The target was small ribosomal subunit protein bS6 from Alphaproteobacteria: MSFYENIFIARQDLSPNQVDALVEGYKKLVQDQKGEVKEHEYWGLRTLAYPIRKNRRGHYVLLKIKASGKTISALRHEMNLNEDILKSLSVKVDKLEEGPSVMMQTKRDSE

The starting design was a 75-residue helical minibinder: MSLEKLLRKLIIEIKKALKKPSIYSLALFDDFMSEFREIEKKYEKERVDKLLKEFEKLLKELEKEVEELEKAQNQ

Here is the predicted structure of the unmutated complex.
Amino acid sequence: MSFYENIFIARQDLSPNQVDALVEGYKKLVQDQKGEVKEHEYWGLRTLAYPIRKNRRGHYVLLKIKASGKTISALRHEMNLNEDILKSLSVKVDKLEEGPSVMMQTKRDSE
Amino acid sequence: MSLEKLLRKLIIEIKKALKKPSIYSLALFDDFMSEFREIEKKYEKERVDKLLKEFEKLLKELEKEVEELEKAQNQ
């Protein structure tokens, strides 16, 4: 078992409930494969650097995962097949940081 | 805030992101690209041109780091 951080970007026209459903579905997939999504964070609807399938923005979600590499590969495969997922990225980390990430804070300079 | 002061601040921030590439680099790259494009739309004077070119160079470096993270997951 190792620690991973996964970010997925969902298409802009999804409702908050639909984004929640995506998160719950992936938590179940990870659990069914003997892993665990320890925490998740919704980073908001953000502008993409480049449009993806005509989406200019997307819903960014972070998943903090304890799982095998095989489980992460399965998660990535399912995200690639899901038309609601514009993009995903998983990174292996040495530990999962507790508590809210910096992306949950206000903008860097909002004054 | 003057455009020059904003650019100097953004250059400092993107350099911080480059020191420690992580899962955050993807979202930060997207945010920095949005800032860059807004500045390009407003920029009409050469006084900040050097800073804008430096910011653009750093953006390309961050994009490369994101691409490397993406390659590492494709095995």

The site lay across the target's β-sheet and neighbouring loops and helices, where hydrophobic side chains such as I7, W43 and L89 mixed with basic ones such as R46, R76 and K87. The starting design had no reliably modelled position on it. All structures and binding effects here were model predictions, and experiments might show something different.

The first variant carried Y24H and R37Q in helix 2 and E63R in helix 3, none of whose original residues had an assignable partner. Were the binder to take these on, the predicted result would be a loss of binding. The variant also lacked a defined placement, so contacts offered no explanation, and the starting design remained the incumbent.

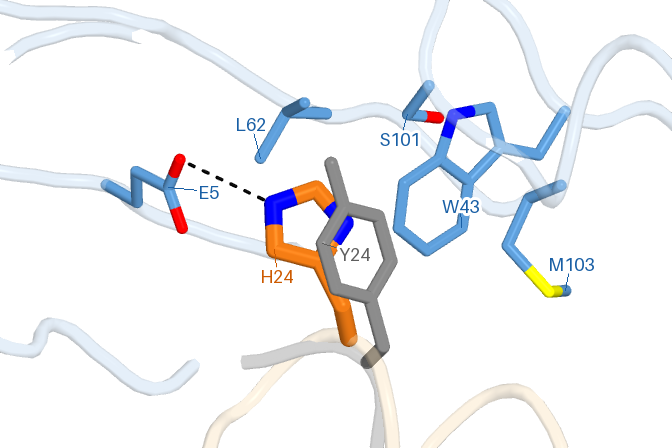
Y24H near target W43, S101 and M103, with the old side chain gray, the new one orange and target residues blue. Only one of the repeated predictions is pictured each time, with dashes for its possible hydrogen bonds; some don't hold up in repeat predictions, and the text doesn't count them.

Next came K5E in helix 1 with I23V, L28I and E40K in helix 2, again with no known contacts beforehand. Placed in the incumbent, they shifted predicted binding favorably, and all four were kept. The binder now had a defined position, with V23 nestled against target E5, I7, L89 and V91, while the other three made no lasting contact. Valine, one carbon shorter than isoleucine, may have let the helix settle onto the sheet, though its contribution was not isolated.

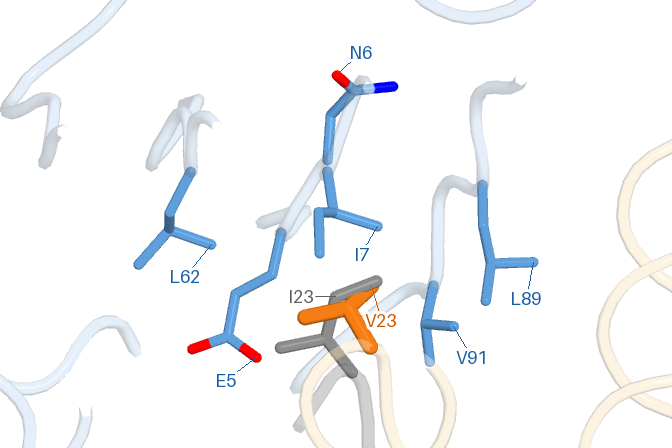
I23V beside target E5, I7, L89 and V91.

D30Y and D31Y replaced adjacent aspartates in helix 2. D30 had rested against target L48, A49 and Y60, hydrogen bonding to Y60 and the A49 backbone, while D31 formed a salt bridge with target R46. With the tyrosines, the modelled hold on the target loosened, and the placement became uncertain. Bulky neutral rings were probably poor substitutes for short carboxylates that could accept hydrogen bonds and pair with arginine.

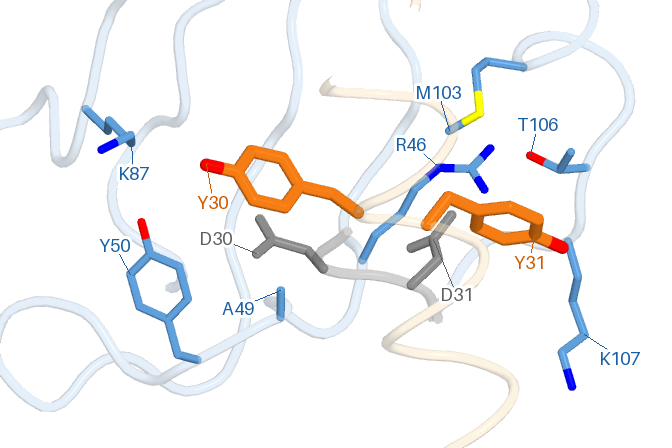
D30Y and D31Y near target R46, A49 and Y50.

The following variant combined Y24E, A27V and D31E. Y24 had lain against target W43, S101 and M103, A27 against target W43 and Y60, and D31 had paired with target R46. In sum, the prediction was a large setback, with no dependable docking. Losing the ring at 24 may have removed useful packing, and a branched valine at 27 may have crowded the target's aromatics.

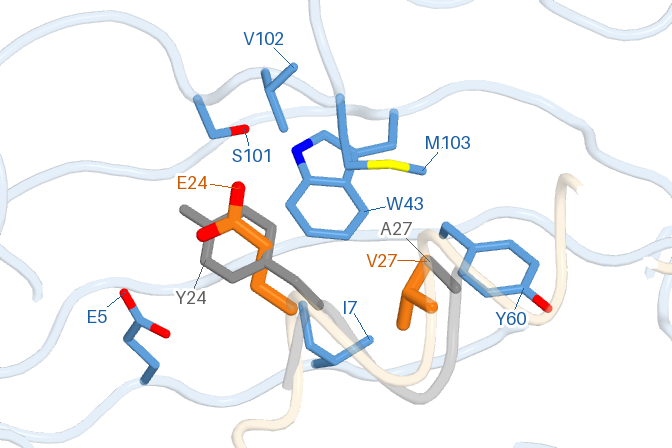
Y24E and A27V near target W43, Y60 and M103.

V48G altered a binder loop residue with no persistent target contact, and N74D a helix 3 residue that grazed target R76. Were the binder to adopt both, the expected result would be improved binding, and this variant became the incumbent. D74 formed a salt bridge with R76, while G48 stayed off the target. Either the charge pair or glycine's freedom in the loop could have helped.

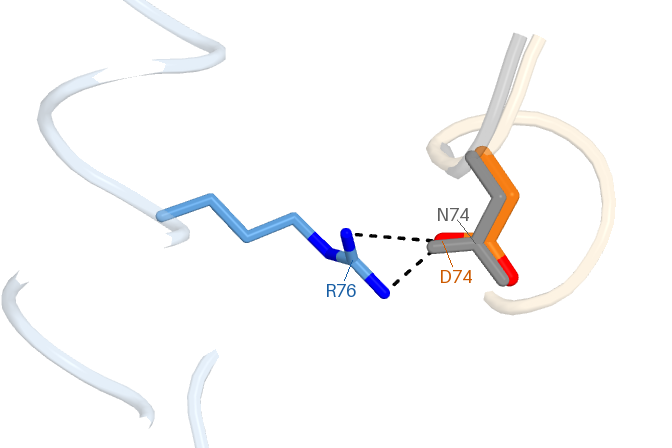
N74D beside target R76.

V23P, D31Y and L69F were then tried together. V23 had sat among target E5, I7, L89 and V91, D31 had bridged to target R46, and L69 in helix 3 had leaned on target L89 and V91. In the incumbent, these shifted computed binding very unfavorably, and the binder lost its defined position. Proline could have distorted helix 2, tyrosine gave up the charge pair, and phenylalanine may have been too large beside the sheet.

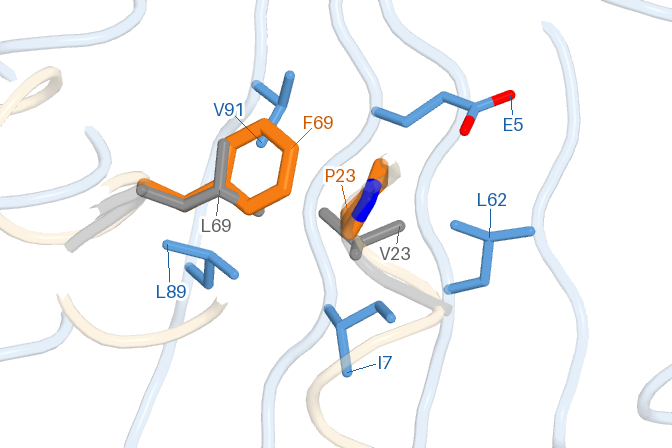
V23P and L69F near target I7, L89 and V91.

E44P changed another binder loop residue without a lasting partner, while D74N reverted the aspartate paired with target R76. With these, the predicted hold tightened greatly, and both were carried forward. P44 made no regular target contact, and N74 hydrogen bonded to R76. Binder E63 gained a hydrogen bond to target Y50, and Q73 one to the target's S88 backbone, although L69 slipped off target V91. The salt bridge was evidently dispensable. With 74 restored, the net gain since the second variant rested on G48 and P44, which perhaps set the helices in a better arrangement.

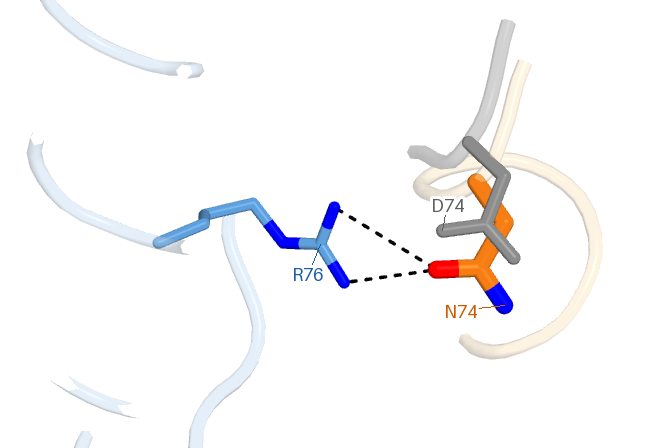
D74N beside target R76.

The next variant brought M33R, S34N and E67K. In helix 2, M33 had rested on target A49 and S34 had brushed target T47, while E67 in helix 3 had no regular partner. The computed verdict was an improvement, giving a new incumbent. R33 kept the A49 contact and K67 stayed free. N34 lay against T47 and hydrogen bonded to the backbone of target T47 and L48, suggesting that its amide reached the loop better than serine's hydroxyl. Binder L26 also gained packing with target I7 and L89, and D30 with target Y60, while the hydrogen bonds from binder E63 and N74 disappeared.

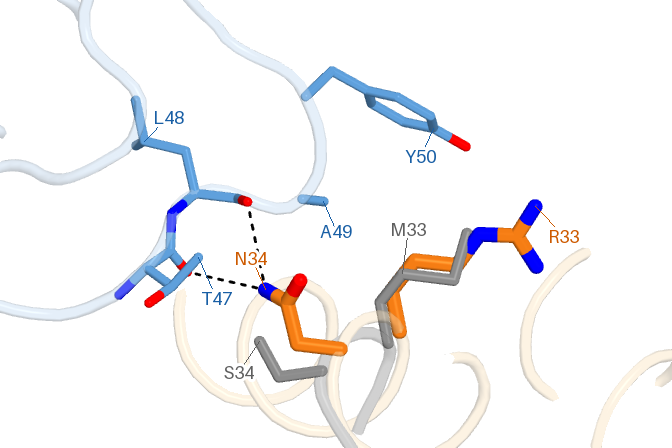
S34N and M33R along target T47, L48, A49 and Y50.

L26S and D30E followed. L26 had fitted against target I7, K87 and L89, and D30 had hydrogen bonded to target A49 and Y60. Were the binder to take on this pair, the prediction would be a large loss of binding. No reliable placement survived. Serine probably left the hydrophobic patch uncovered, and glutamate, despite keeping the charge, may have overshot the hydrogen bonds made by aspartate.

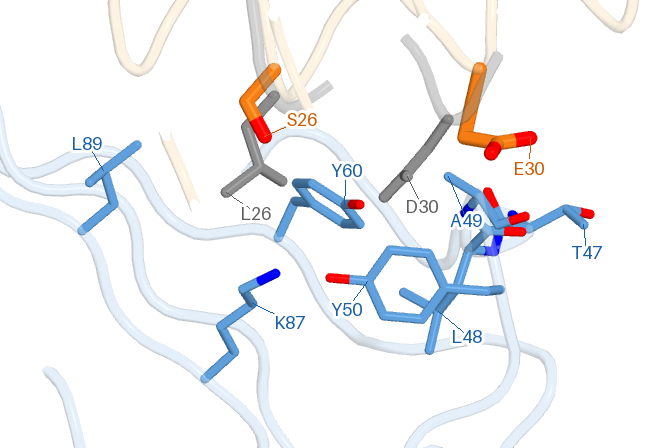
D30E and L26S near target A49, Y60, K87 and L89.

F29Y and N34Y both faced the target's loop, where F29 had covered A49 and Y50, and N34 had bonded to the T47 and L48 backbone. Placed in the incumbent, they shifted modelled binding unfavorably. Y29 kept both partners, but Y34 merely lay against T47, without the hydrogen bonds. Binder V23 also lost target S90, and L26 lost target I7. The missing amide seemed the likelier cause, though the replacements were not separated.

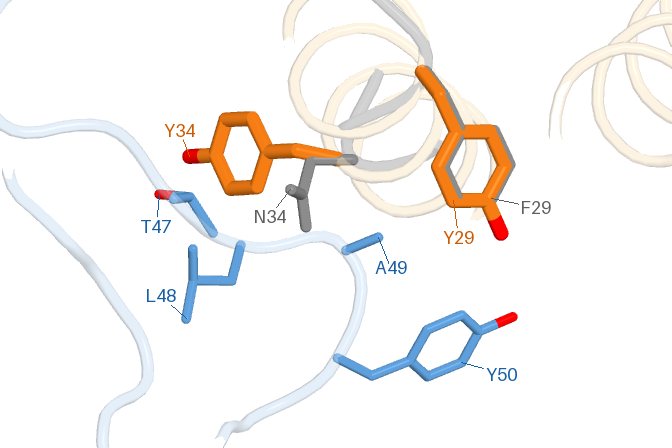
F29Y and N34Y along target T47, L48, A49 and Y50.

Another variant joined V23I, Y24H and D30Y. V23 had been seated on the target's sheet, Y24 against target W43, S101 and M103, and D30 between target A49 and Y60. With these replacements, the expected hold loosened sharply, and the docking became indeterminate. Isoleucine had also occupied 23 in the poorly placed starting design, consistent with limited room there, but the smaller ring at 24 or the lost carboxylate at 30 could equally have mattered.

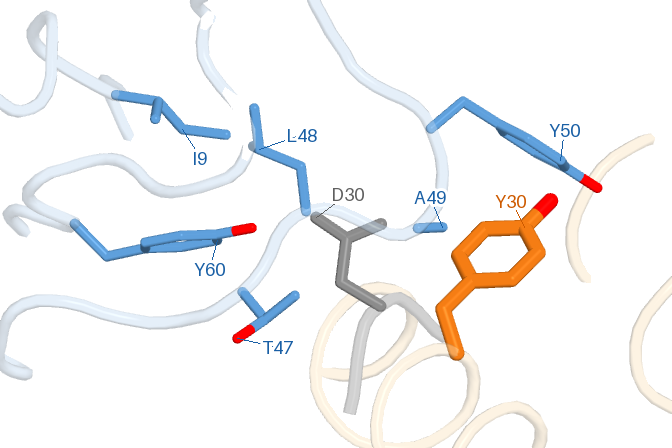
D30Y near target L48, A49 and Y60, with the variant laid onto the earlier design's pose.

V23L, L26F and L69N changed three binder residues that all touched target L89, with V23 and L26 also meeting target I7, and V23 and L69 target V91. The predicted outcome amounted to a large setback, leaving no trustworthy placement. Larger side chains at 23 and 26 may have overfilled this cluster, while asparagine put a polar group beside a greasy surface.

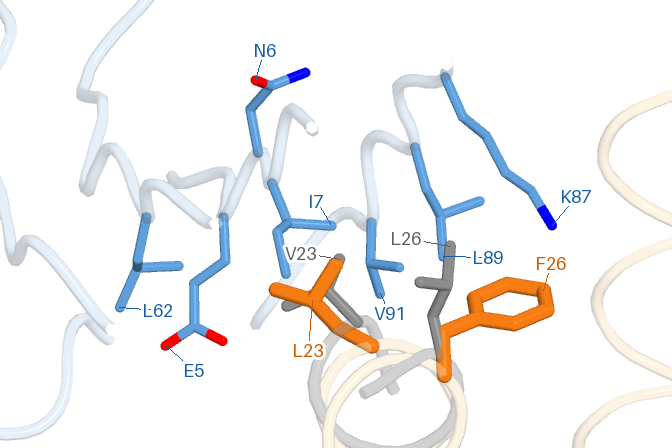
V23L and L26F near target I7, K87, L89 and V91.

K9R, Y24F, D30E and E63S came next. K9 in helix 1 and E63 had only skimmed target R108 and Y50, respectively, whereas Y24 lay against target W43, S101 and M103, and D30 bonded to target A49 and Y60. Were the binder to accept all four, the computed result would be much weaker binding. Its position was again unresolved. Suspicion fell on the longer acid at 30 and the missing hydroxyl at 24, since those positions had been more engaged.

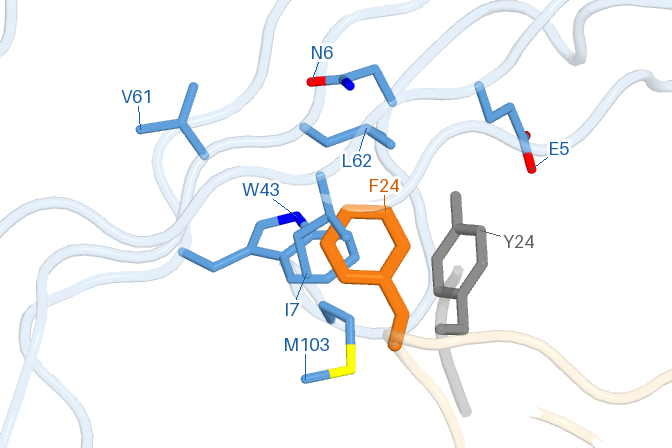
Y24F near target W43, L62 and M103, with the variant laid onto the earlier design's pose.

K9P, D30I, E63Y and E70R altered the same two glancing contacts, along with D30 at the target's loop and E70, which had formed a salt bridge with target K87. In the incumbent, they shifted predicted binding strongly for the worse, and no clear docking emerged. Isoleucine could not supply aspartate's side-chain hydrogen bonds, arginine presumably repelled K87, and proline may have disrupted helix 1.

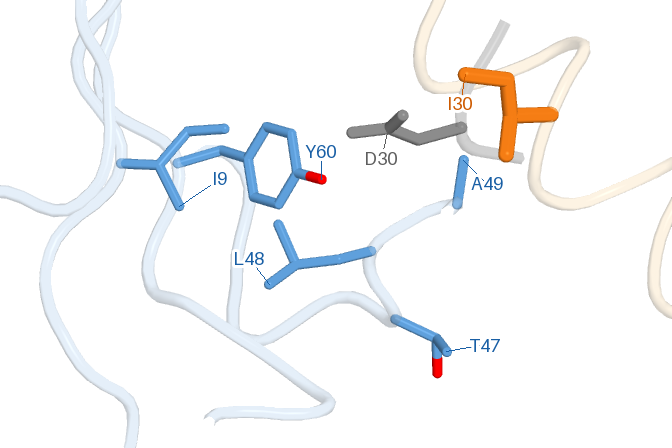
D30I near target L48, A49 and Y60, with the variant laid onto the earlier design's pose.

Y24F, L26R, E63R and L69A were combined next. Y24 had adjoined target W43, S101 and M103, L26 and L69 had shared target L89, and E63 had lightly touched target Y50. With this set, the modelled hold loosened greatly, and the binder could not be placed with confidence. Arginine at 26 would have brought positive charge to a hydrophobic patch beside target K87, and alanine at 69 probably fell short of the sheet.

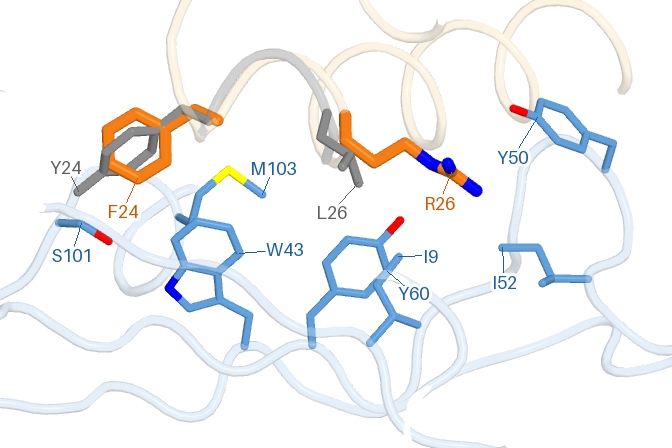
Y24F and L26R with target W43, Y50, Y60 and M103.

E4K, F29V and F32Q replaced a helix 1 residue with no lasting partner, the ring lying on target A49 and Y50, and a ring that just reached target R108. The prediction came out roughly neutral, and the incumbent stayed. V29 only brushed A49, while K4 and Q32 made no persistent contact. Binder L26 moved from target I7 and L89 to target Y60, D30 lost its packing on Y60, and R33 gained a hydrogen bond to target Y50. This rearrangement may have offset the lost aromatic packing.

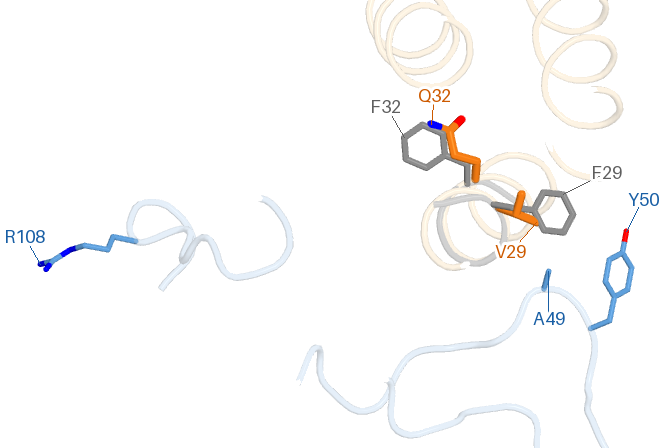
F29V and F32Q near target A49, Y50 and R108.

D31E, R37F and E70D changed the salt-bridge partners of target R46 and K87, at 31 and 70, and the arginine that bonded to the target's A49 backbone. Were the binder to take these on, the expected result would be a loss of binding. E31 kept its bridge and reached target K107, but F37 had no stable partner, and the shorter D70 gave up K87, only grazing target S88 and L89. Binder R33 picked up the A49 hydrogen bond and E63 one to target Y50, while V23, L26 and D30 each shed packing. Those losses and the broken K87 bridge plausibly outweighed the gains.

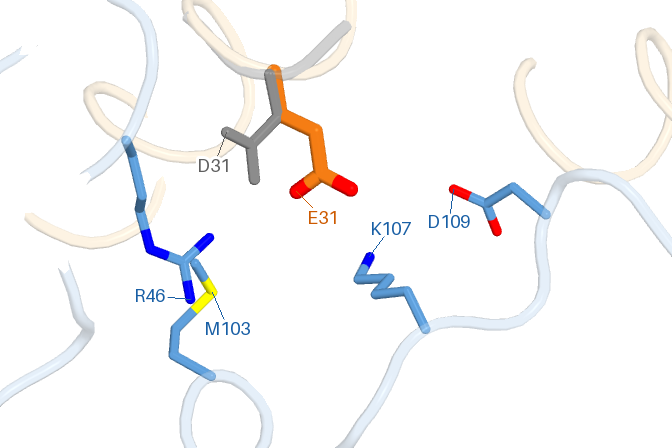
D31E near target R46, M103 and K107.

The best design overall was the incumbent established by M33R, S34N and E67K, which also retained K5E, I23V, L28I, E40K, E44P and V48G. It had a confidently modelled interface and was predicted to bind far better than the start.

Its sequence was: MSLEELLRKLIIEIKKALKKPSVYSLAIFDDFRNEFREIKKKYPKERGDKLLKEFEKLLKELEKEVKELEKAQNQ

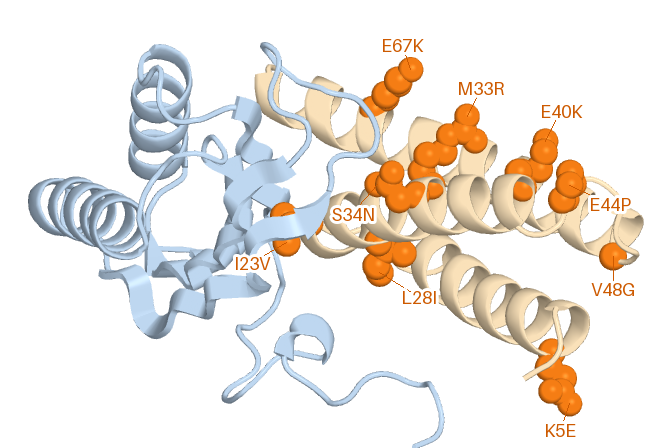
The whole final complex, with the target pale blue, the binder pale orange and side chains differing from the start as orange spheres.

Although no replacement was tested alone, the predictions favored a binder with helix 2 closely fitted to the target. They favored compact valine at 23 and leucines at 26 and 69 over the target's I7, L89 and V91 patch, with tyrosine at 24 and alanine at 27 against target W43. Along the target's T47 to A49 backbone, they favored hydrogen bonding from aspartate at 30, asparagine at 34 and arginine at 37. Acidic binder residues matched the basic rim, with E13 at target R108, D31 at target R46 and the longer E70 at target K87, while binder Q73 bonded to the target's S88 and S90 backbone. Proline at 44 and glycine at 48 were jointly favored in the binder's loop, whereas the rings at 29 and 32 and an acid at 74 appeared optional. The predictions argued against replacing Y24 or D30, adding bulk at 23, 26 or 27, putting polar groups in the hydrophobic cluster, and trading the hydrogen bonds along the target's loop for aromatic rings.